# Substitutions in a minibinder against a Lactobacillus cupredoxin-like protein

The target, an EfeO-type cupredoxin-like domain-containing protein from Lactobacillus: MFFSNKQKQTIVVDKGYEPSEIHFKQGKPAEITFKVKTDNACLREVDFKSLDQKMDLFAPGKHQIAIPTDQKGEIPFVCGMDMFHGKIVVD

The 83-residue starting minibinder: SLRRLVERAARRIRRMSPREAIRLAGRVQRILGRHLSERSREEFEENFERMIDLYRSGRWSDEEFKEKLIKHLRLILEVVRAQ

The two are predicted to dock like this:
Amino acid sequence: MFFSNKQKQTIVVDKGYEPSEIHFKQGKPAEITFKVKTDNACLREVDFKSLDQKMDLFAPGKHQIAIPTDQKGEIPFVCGMDMFHGKIVVD
Amino acid sequence: SLRRLVERAARRIRRMSPREAIRLAGRVQRILGRHLSERSREEFEENFERMIDLYRSGRWSDEEFKEKLIKHLRLILEVVRAQ
């Protein structure tokens, strides 16, 4: 029996991000999966500026990103138009 | 063509006040919206209003806001051309 310690959160992308605030515990691996339910081009791109990572949510494949949890704090993410915001809280 | 309409609007927006740019962008959005599904049109309209609210709350400078308006119109055009 496999036992996973990875913290996982799915973010639904429709009229923004749901949920838009995610909490992960420090020191355990974390991953976010974006589940796209819109063809709204304003939500095509998500930008984790503090991680220097951008994602094209309309590209084929899974939209997953590993989140660093070695330090407590907030990791914001925004859409490509800087209109829809979310944040990850590592605590 | 709709592409020429958007690009002419972009050039004008760069020379306009933000208030004038909002009015022009709104008119171009209405024209482009005739070629969108109802759902897409409503989403772009909601995003347009949110963009204006964010600008008025101080999120962007005048010049940043005007570039966002141009990007918005180009995104609408992109969706129109993909249909």
């Amino acid at each position: 029996m496999f036992f996973s310690n990875k913290q996982k959160q799915t973010i639904v992308v429709d009229k923004g991000y749901e949920p838009s605030e995610i909490h992960f515990k420090q020191g355990k691996p974390a991953e976010i999966t974006f589940k796209v339910k819109t063809d709204n081009a304003c939500l095509r791109e998500v930008d984790f500026k503090s991680l220097d990572q951008k994602m094209d949510l309309f590209a084929p494949g899974k939209h997953q990103i590993a989140i660093p949890t070695d330090q407590k704090g907030e990791i914001p993410f925004v859409c490509g138009m800087d209109m829809f915001h979310g944040k990850i809280v590592v605590d | 063509s709709l592409r020429r309409l958007v690009e002419r609007a972009a050039r004008r927006i760069r020379r306009m006040s933000p208030r004038e740019a909002i009015r022009l962008a709104g008119r171009v959005q209405r024209i482009l919206g005739r070629h969108l599904s109802e759902r897409s049109r409503e989403e772009f309209e909601e995003n347009f209003e949110r963009m204006i609210d964010l600008y008025r709350s101080g999120r962007w400078s005048d010049e940043e806001f005007k570039e966002k308006l141009i990007k918005h119109l180009r995104l609408i055009l992109e969706v129109v051309r993909a249909q």

The site lay mostly in two target loops, one carrying Asp39, Asn40, Ala41, Cys42 and Arg44, the other running from Gly80 to Phe84, with His85 on the adjoining strand. The binder met it with helices 3 and 4 and the loop between them.

All structures and binding effects here were computed, not measured. Each mutant was compared with its parent, the best design up to that point.

## Glu43Leu

With Glu43Leu, predicted binding got better. Glu43, on binder helix 3, had rested against target Asn40 with its negative charge close to target Asp39. Leucine kept the Asn40 contact and probably helped by removing that repulsion, while binder Phe44 gained contact with target Ala41. This mutant became the parent.

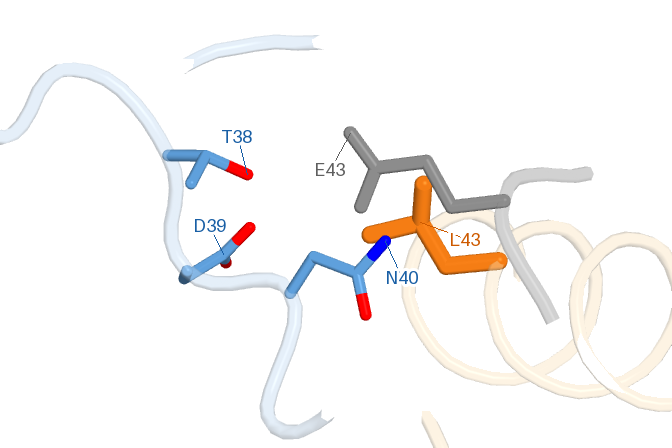
Glu43Leu beside target Thr38, Asp39 and Asn40, with the old side chain gray, the new one orange and target residues blue. These views use one predicted model apiece and draw its polar contacts as dashes; a bond that most other predictions lack is treated as absent in the text.

## Met51Trp

Met51Trp made predicted binding weaker. On helix 3, methionine had touched target Met83, and tryptophan reached Met81 too. Other contacts shifted, however: binder Arg50 lost its hydrogen bond to the Met83 backbone, and binder Lys68 traded Met81 for a salt bridge with target Asp82. The bulky ring may have disturbed its neighbours, and Met51 stayed.

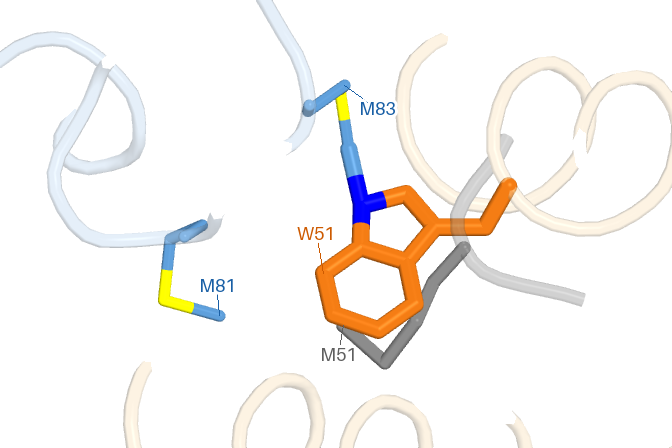
Met51Trp with target Met81 and Met83.

## Lys71Pro

When Lys71Pro was applied, expected binding went down sharply. Lys71, on helix 4, had hydrogen-bonded to the backbone of target Gly80 and lain against Met81. The mutant could not be placed reliably and was dropped. Proline cannot donate that bond and may also have distorted the helix.

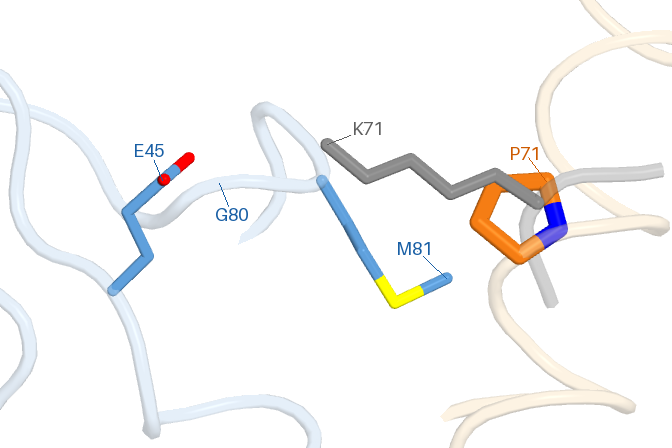
Lys71Pro with target Glu45, Gly80 and Met81.

## Ser40His

In the Ser40His mutant, the binder's modelled hold was stronger. Serine, on helix 3, had no consistent contact, and histidine only grazed target Asp39. Binder Met51 gained contact with target Met81, while binder Arg59 lost a hydrogen bond to the target Asp82 backbone. These shifts did not clearly explain the gain, but His40 was carried forward.

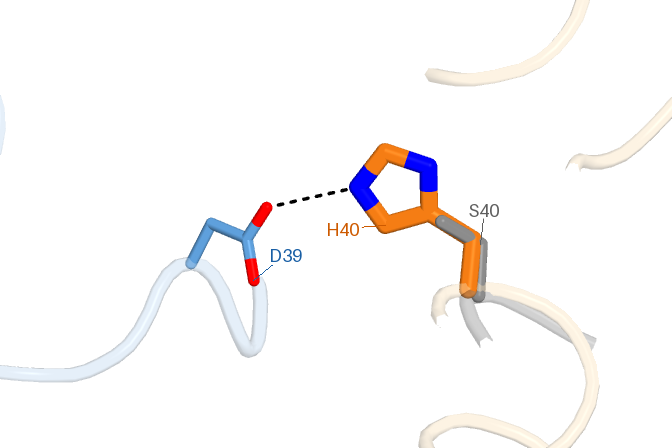
Ser40His beside target Asp39.

## Lys71Glu

As for Lys71Glu, predicted binding got much worse, leaving no dependable bound structure, so lysine stayed. Glutamate suits a helix but, like proline, cannot donate a hydrogen bond to the target Gly80 backbone. Both results suggested that this lysine's bond and its fit along target Met81 mattered.

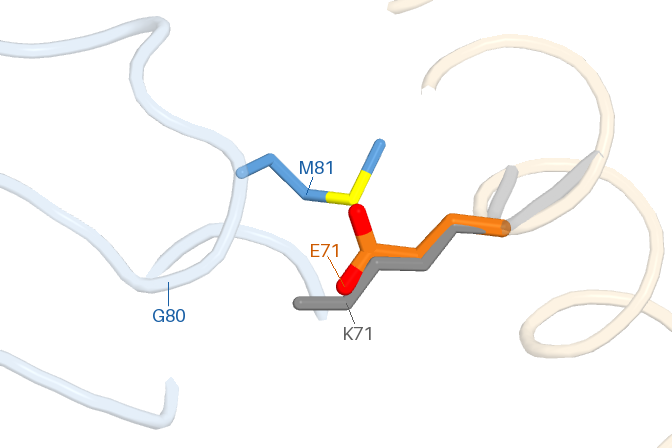
Lys71Glu, overlaid on the parent's pose, with target Gly80 and Met81.

## Lys68Leu

Lys68Leu strengthened predicted binding and joined the parent. Both side chains reached from helix 4 to target Met81, but leucine plausibly gave that methionine a better, fully nonpolar partner. Binder Arg59 regained its hydrogen bond to the target Asp82 backbone, while binder Arg50 lost its bond to the Met83 backbone.

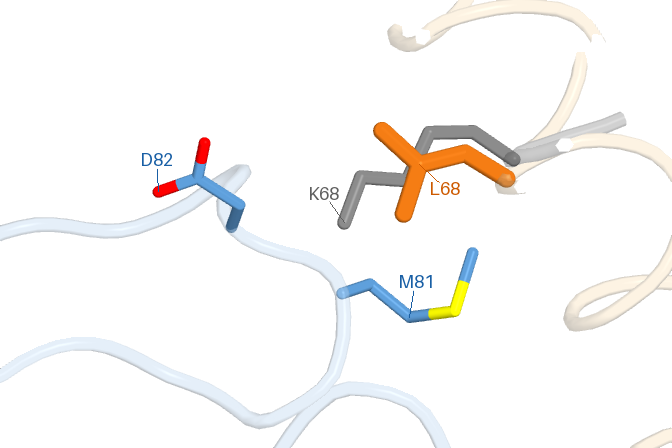
Lys68Leu with target Met81 and Asp82.

## Leu43Tyr and Trp60His

With Leu43Tyr and Trp60His applied together, expected binding went down. Tyrosine kept leucine's contacts with target Asp39 and Asn40 and added a hydrogen bond to Asp39. In the binder's loop, histidine preserved tryptophan's hydrogen bond to target Asp82 but lost its packing against Asp82 and Met83. That loss may have outweighed the new bond, though the two effects could not be separated. Neither substitution was kept.

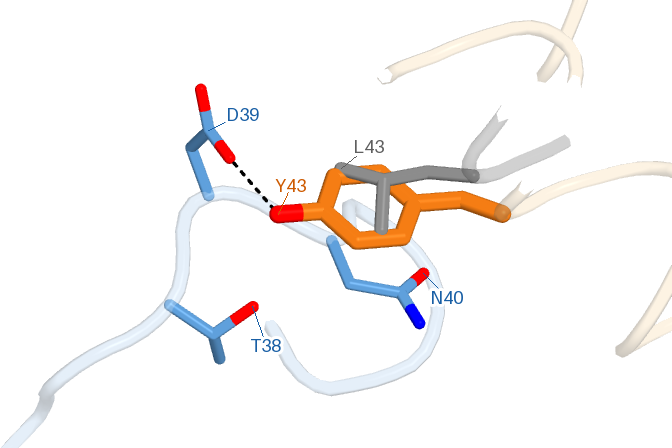
Leu43Tyr with target Thr38, Asp39 and Asn40.

## Asn47Glu

In the Asn47Glu mutant, the modelled hold was far weaker. Asn47, on helix 3, had hydrogen-bonded to target Asn40 while nestling against Cys42 and Met83. Glutamate gave no trustworthy arrangement, perhaps because it was too long for this spot between the target's loops. The parent stood.

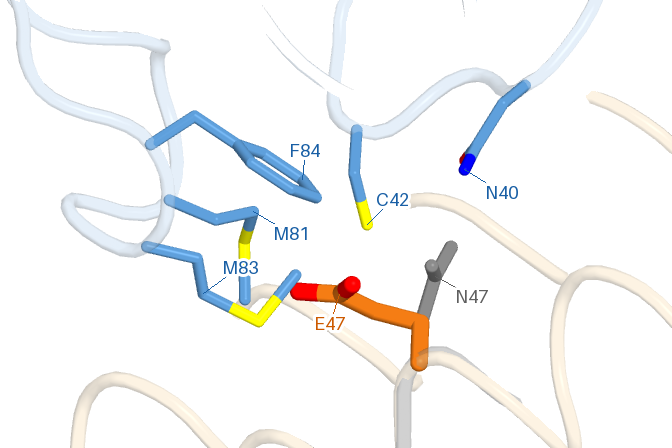
Asn47Glu, overlaid on the parent's pose, with target Asn40, Cys42, Met81, Met83 and Phe84.

## Asn47Asp and His72Phe

When it came to Asn47Asp with His72Phe, predicted binding got better. Aspartate, about the size of asparagine, retained the hydrogen bond to target Asn40 and the contacts with Cys42 and Met83. On helix 4, His72 had only skimmed target Met81, whereas phenylalanine settled against both Met81 and Cys42. Fuller nonpolar packing was a plausible cause, but neither substitution was tested alone. Both were carried forward.

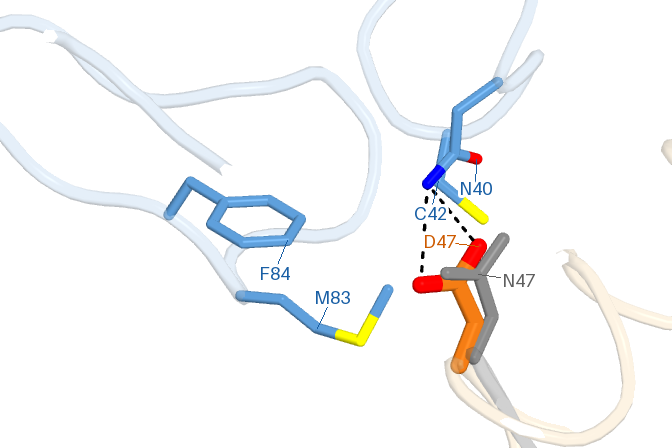
Asn47Asp with target Asn40, Cys42, Met83 and Phe84.

## Leu75Ala

Leu75Ala made predicted binding much weaker and was discarded. Leu75, on helix 4, had covered target Ala41 and Cys42. Alanine lost both and merely brushed Met81, probably being too small to fill the space.

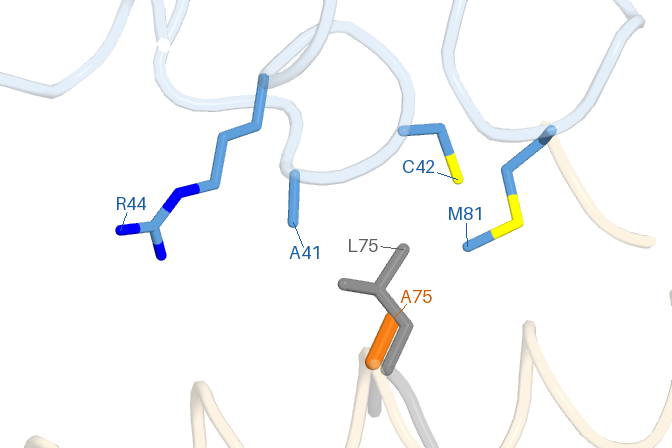
Leu75Ala with target Ala41, Cys42, Arg44 and Met81.

## Leu75Asp

When Leu75Asp was applied, expected binding fell steeply. Aspartate formed a salt bridge with target Arg44 but gave up leucine's contacts with Ala41 and Cys42. Binder Glu78 lost its own bridge to Arg44, and binder Lys71 its bond to target Gly80. Like alanine, aspartate apparently could not replace a sizeable nonpolar group, so Leu75 remained.

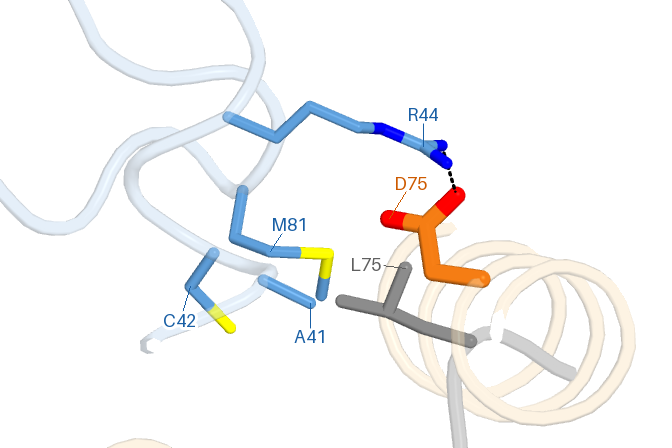
Leu75Asp with target Ala41, Cys42, Arg44 and Met81.

## Leu68Val

In the Leu68Val mutant, the modelled hold was weaker. Valine hardly reached target Met81, where leucine had sat snugly, and binder Met51 lost that contact too. The position seemed to need length as well as nonpolar character, and leucine stayed.

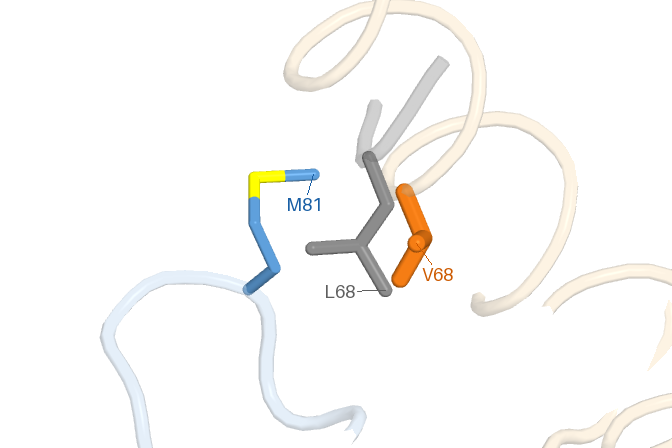
Leu68Val beside target Met81.

## Asp47Gln

With Asp47Gln, predicted binding got worse. Glutamine still touched target Asn40, Cys42 and Met83 but lacked aspartate's hydrogen bond to Asn40, and binder Arg59 lost hold of target His85. Across the residues tried here, short side chains fared better whether charged or neutral, suggesting that length was the main constraint. Asp47 was retained.

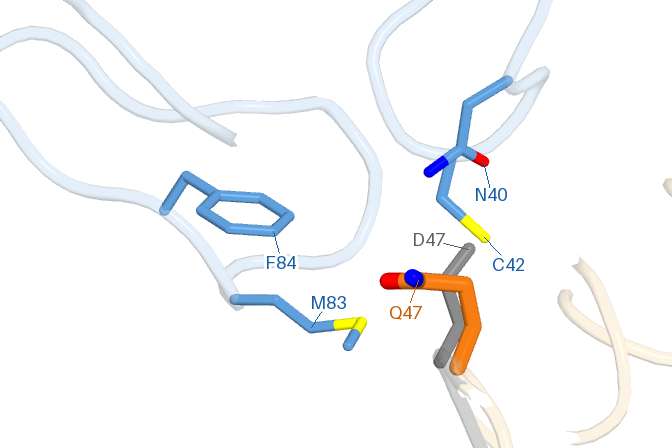
Asp47Gln with target Asn40, Cys42, Met83 and Phe84.

## Trp60Lys

Trp60Lys weakened predicted binding and was set aside. Lysine made a salt bridge with target Asp82 and a hydrogen bond to its backbone, but lost tryptophan's packing against Asp82 and Met83. Neighbouring binder Arg59 also shed its bonds to target Asp82 and His85. Charge pairing seemed a poor trade for the broad ring.

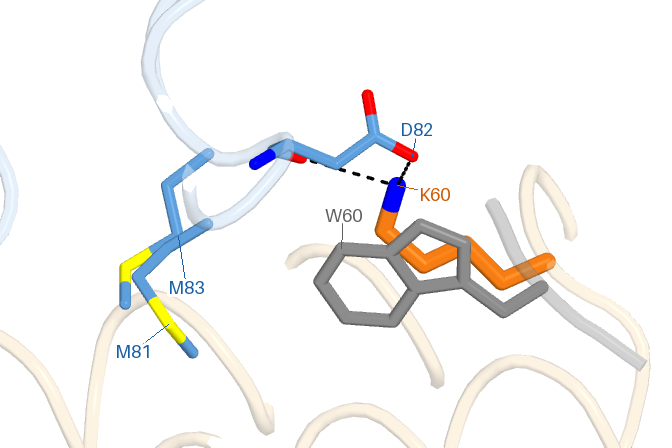
Trp60Lys with target Met81, Asp82 and Met83.

## Arg50Glu and Arg59His

With Arg50Glu and Arg59His applied together, expected binding dropped sharply. Arg50, on helix 3, had stretched along target Met83 and Phe84, while Arg59, in the loop, had hydrogen-bonded to target His85 and the Asp82 backbone. No reliable complex emerged, and both arginines stayed. The replacements may have lacked the reach, but either or both could have been responsible.

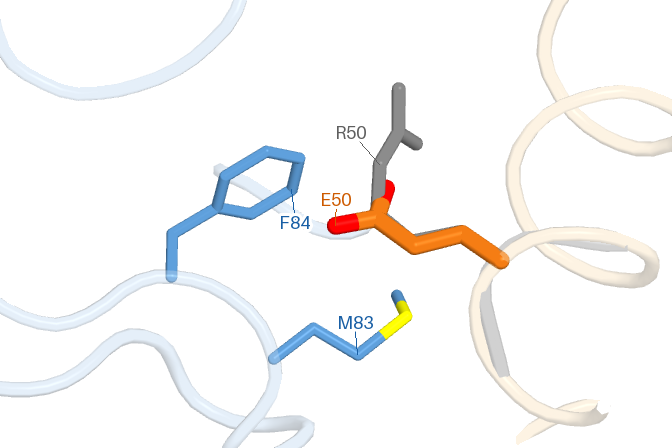
Arg50Glu, overlaid on the parent's pose, with target Met83 and Phe84.

## Trp60Ile

In the Trp60Ile mutant, the modelled hold was far weaker, and its position on the target was uncertain. Isoleucine offers neither tryptophan's hydrogen bond to target Asp82 nor its flat surface against Met83. Together with the lysine result, this suggested that the position needed both features. Trp60 remained.

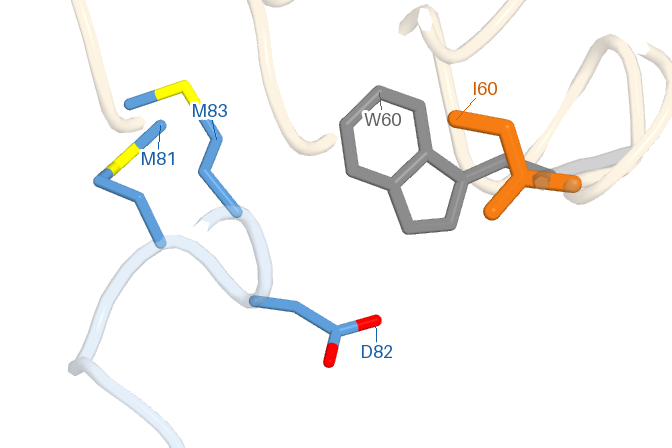
Trp60Ile, overlaid on the parent's pose, with target Met81, Asp82 and Met83.

## The final design

The best design combined Ser40His, Glu43Leu, Asn47Asp, Lys68Leu and His72Phe. It was predicted to bind far better than the start, with a confidently modelled interface in which binder His40 hydrogen-bonded to target Asp39.

Its sequence: SLRRLVERAARRIRRMSPREAIRLAGRVQRILGRHLSERHRELFEEDFERMIDLYRSGRWSDEEFKELLIKFLRLILEVVRAQ

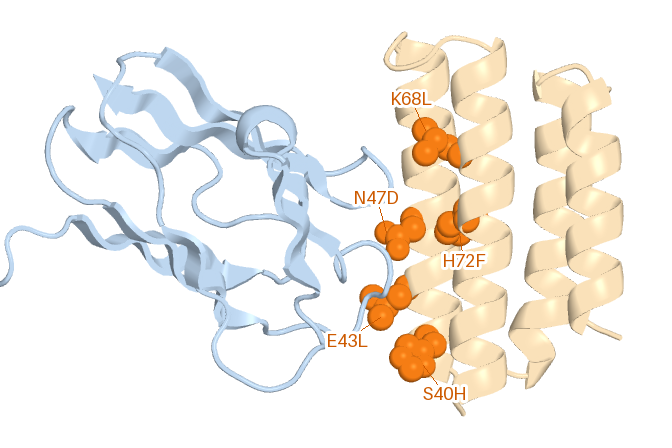
The final complex, with the target pale blue, the binder pale orange and side chains that differ from the start as orange spheres.

## What this target wants

The predictions favored well-fitted nonpolar cover over target Ala41, Cys42, Met81 and Met83, supplied by binder Met51, Leu68, Leu75 and probably Phe72. Near target Asp39, they preferred leucine to glutamate at binder position 43, and histidine to serine at 40.

Among the binder's polar contacts, they favored a short hydrogen-bonding side chain at 47 for target Asn40, lysine at 71 for the Gly80 backbone, and tryptophan at 60 for Asp82 and Met83. Binder Arg50 and Arg59, changed only as a pair, also looked worth keeping.

They disfavored lengthening position 47, enlarging 51 to tryptophan, shrinking 68 or 75, and trading packing for a salt bridge at 60 or 75.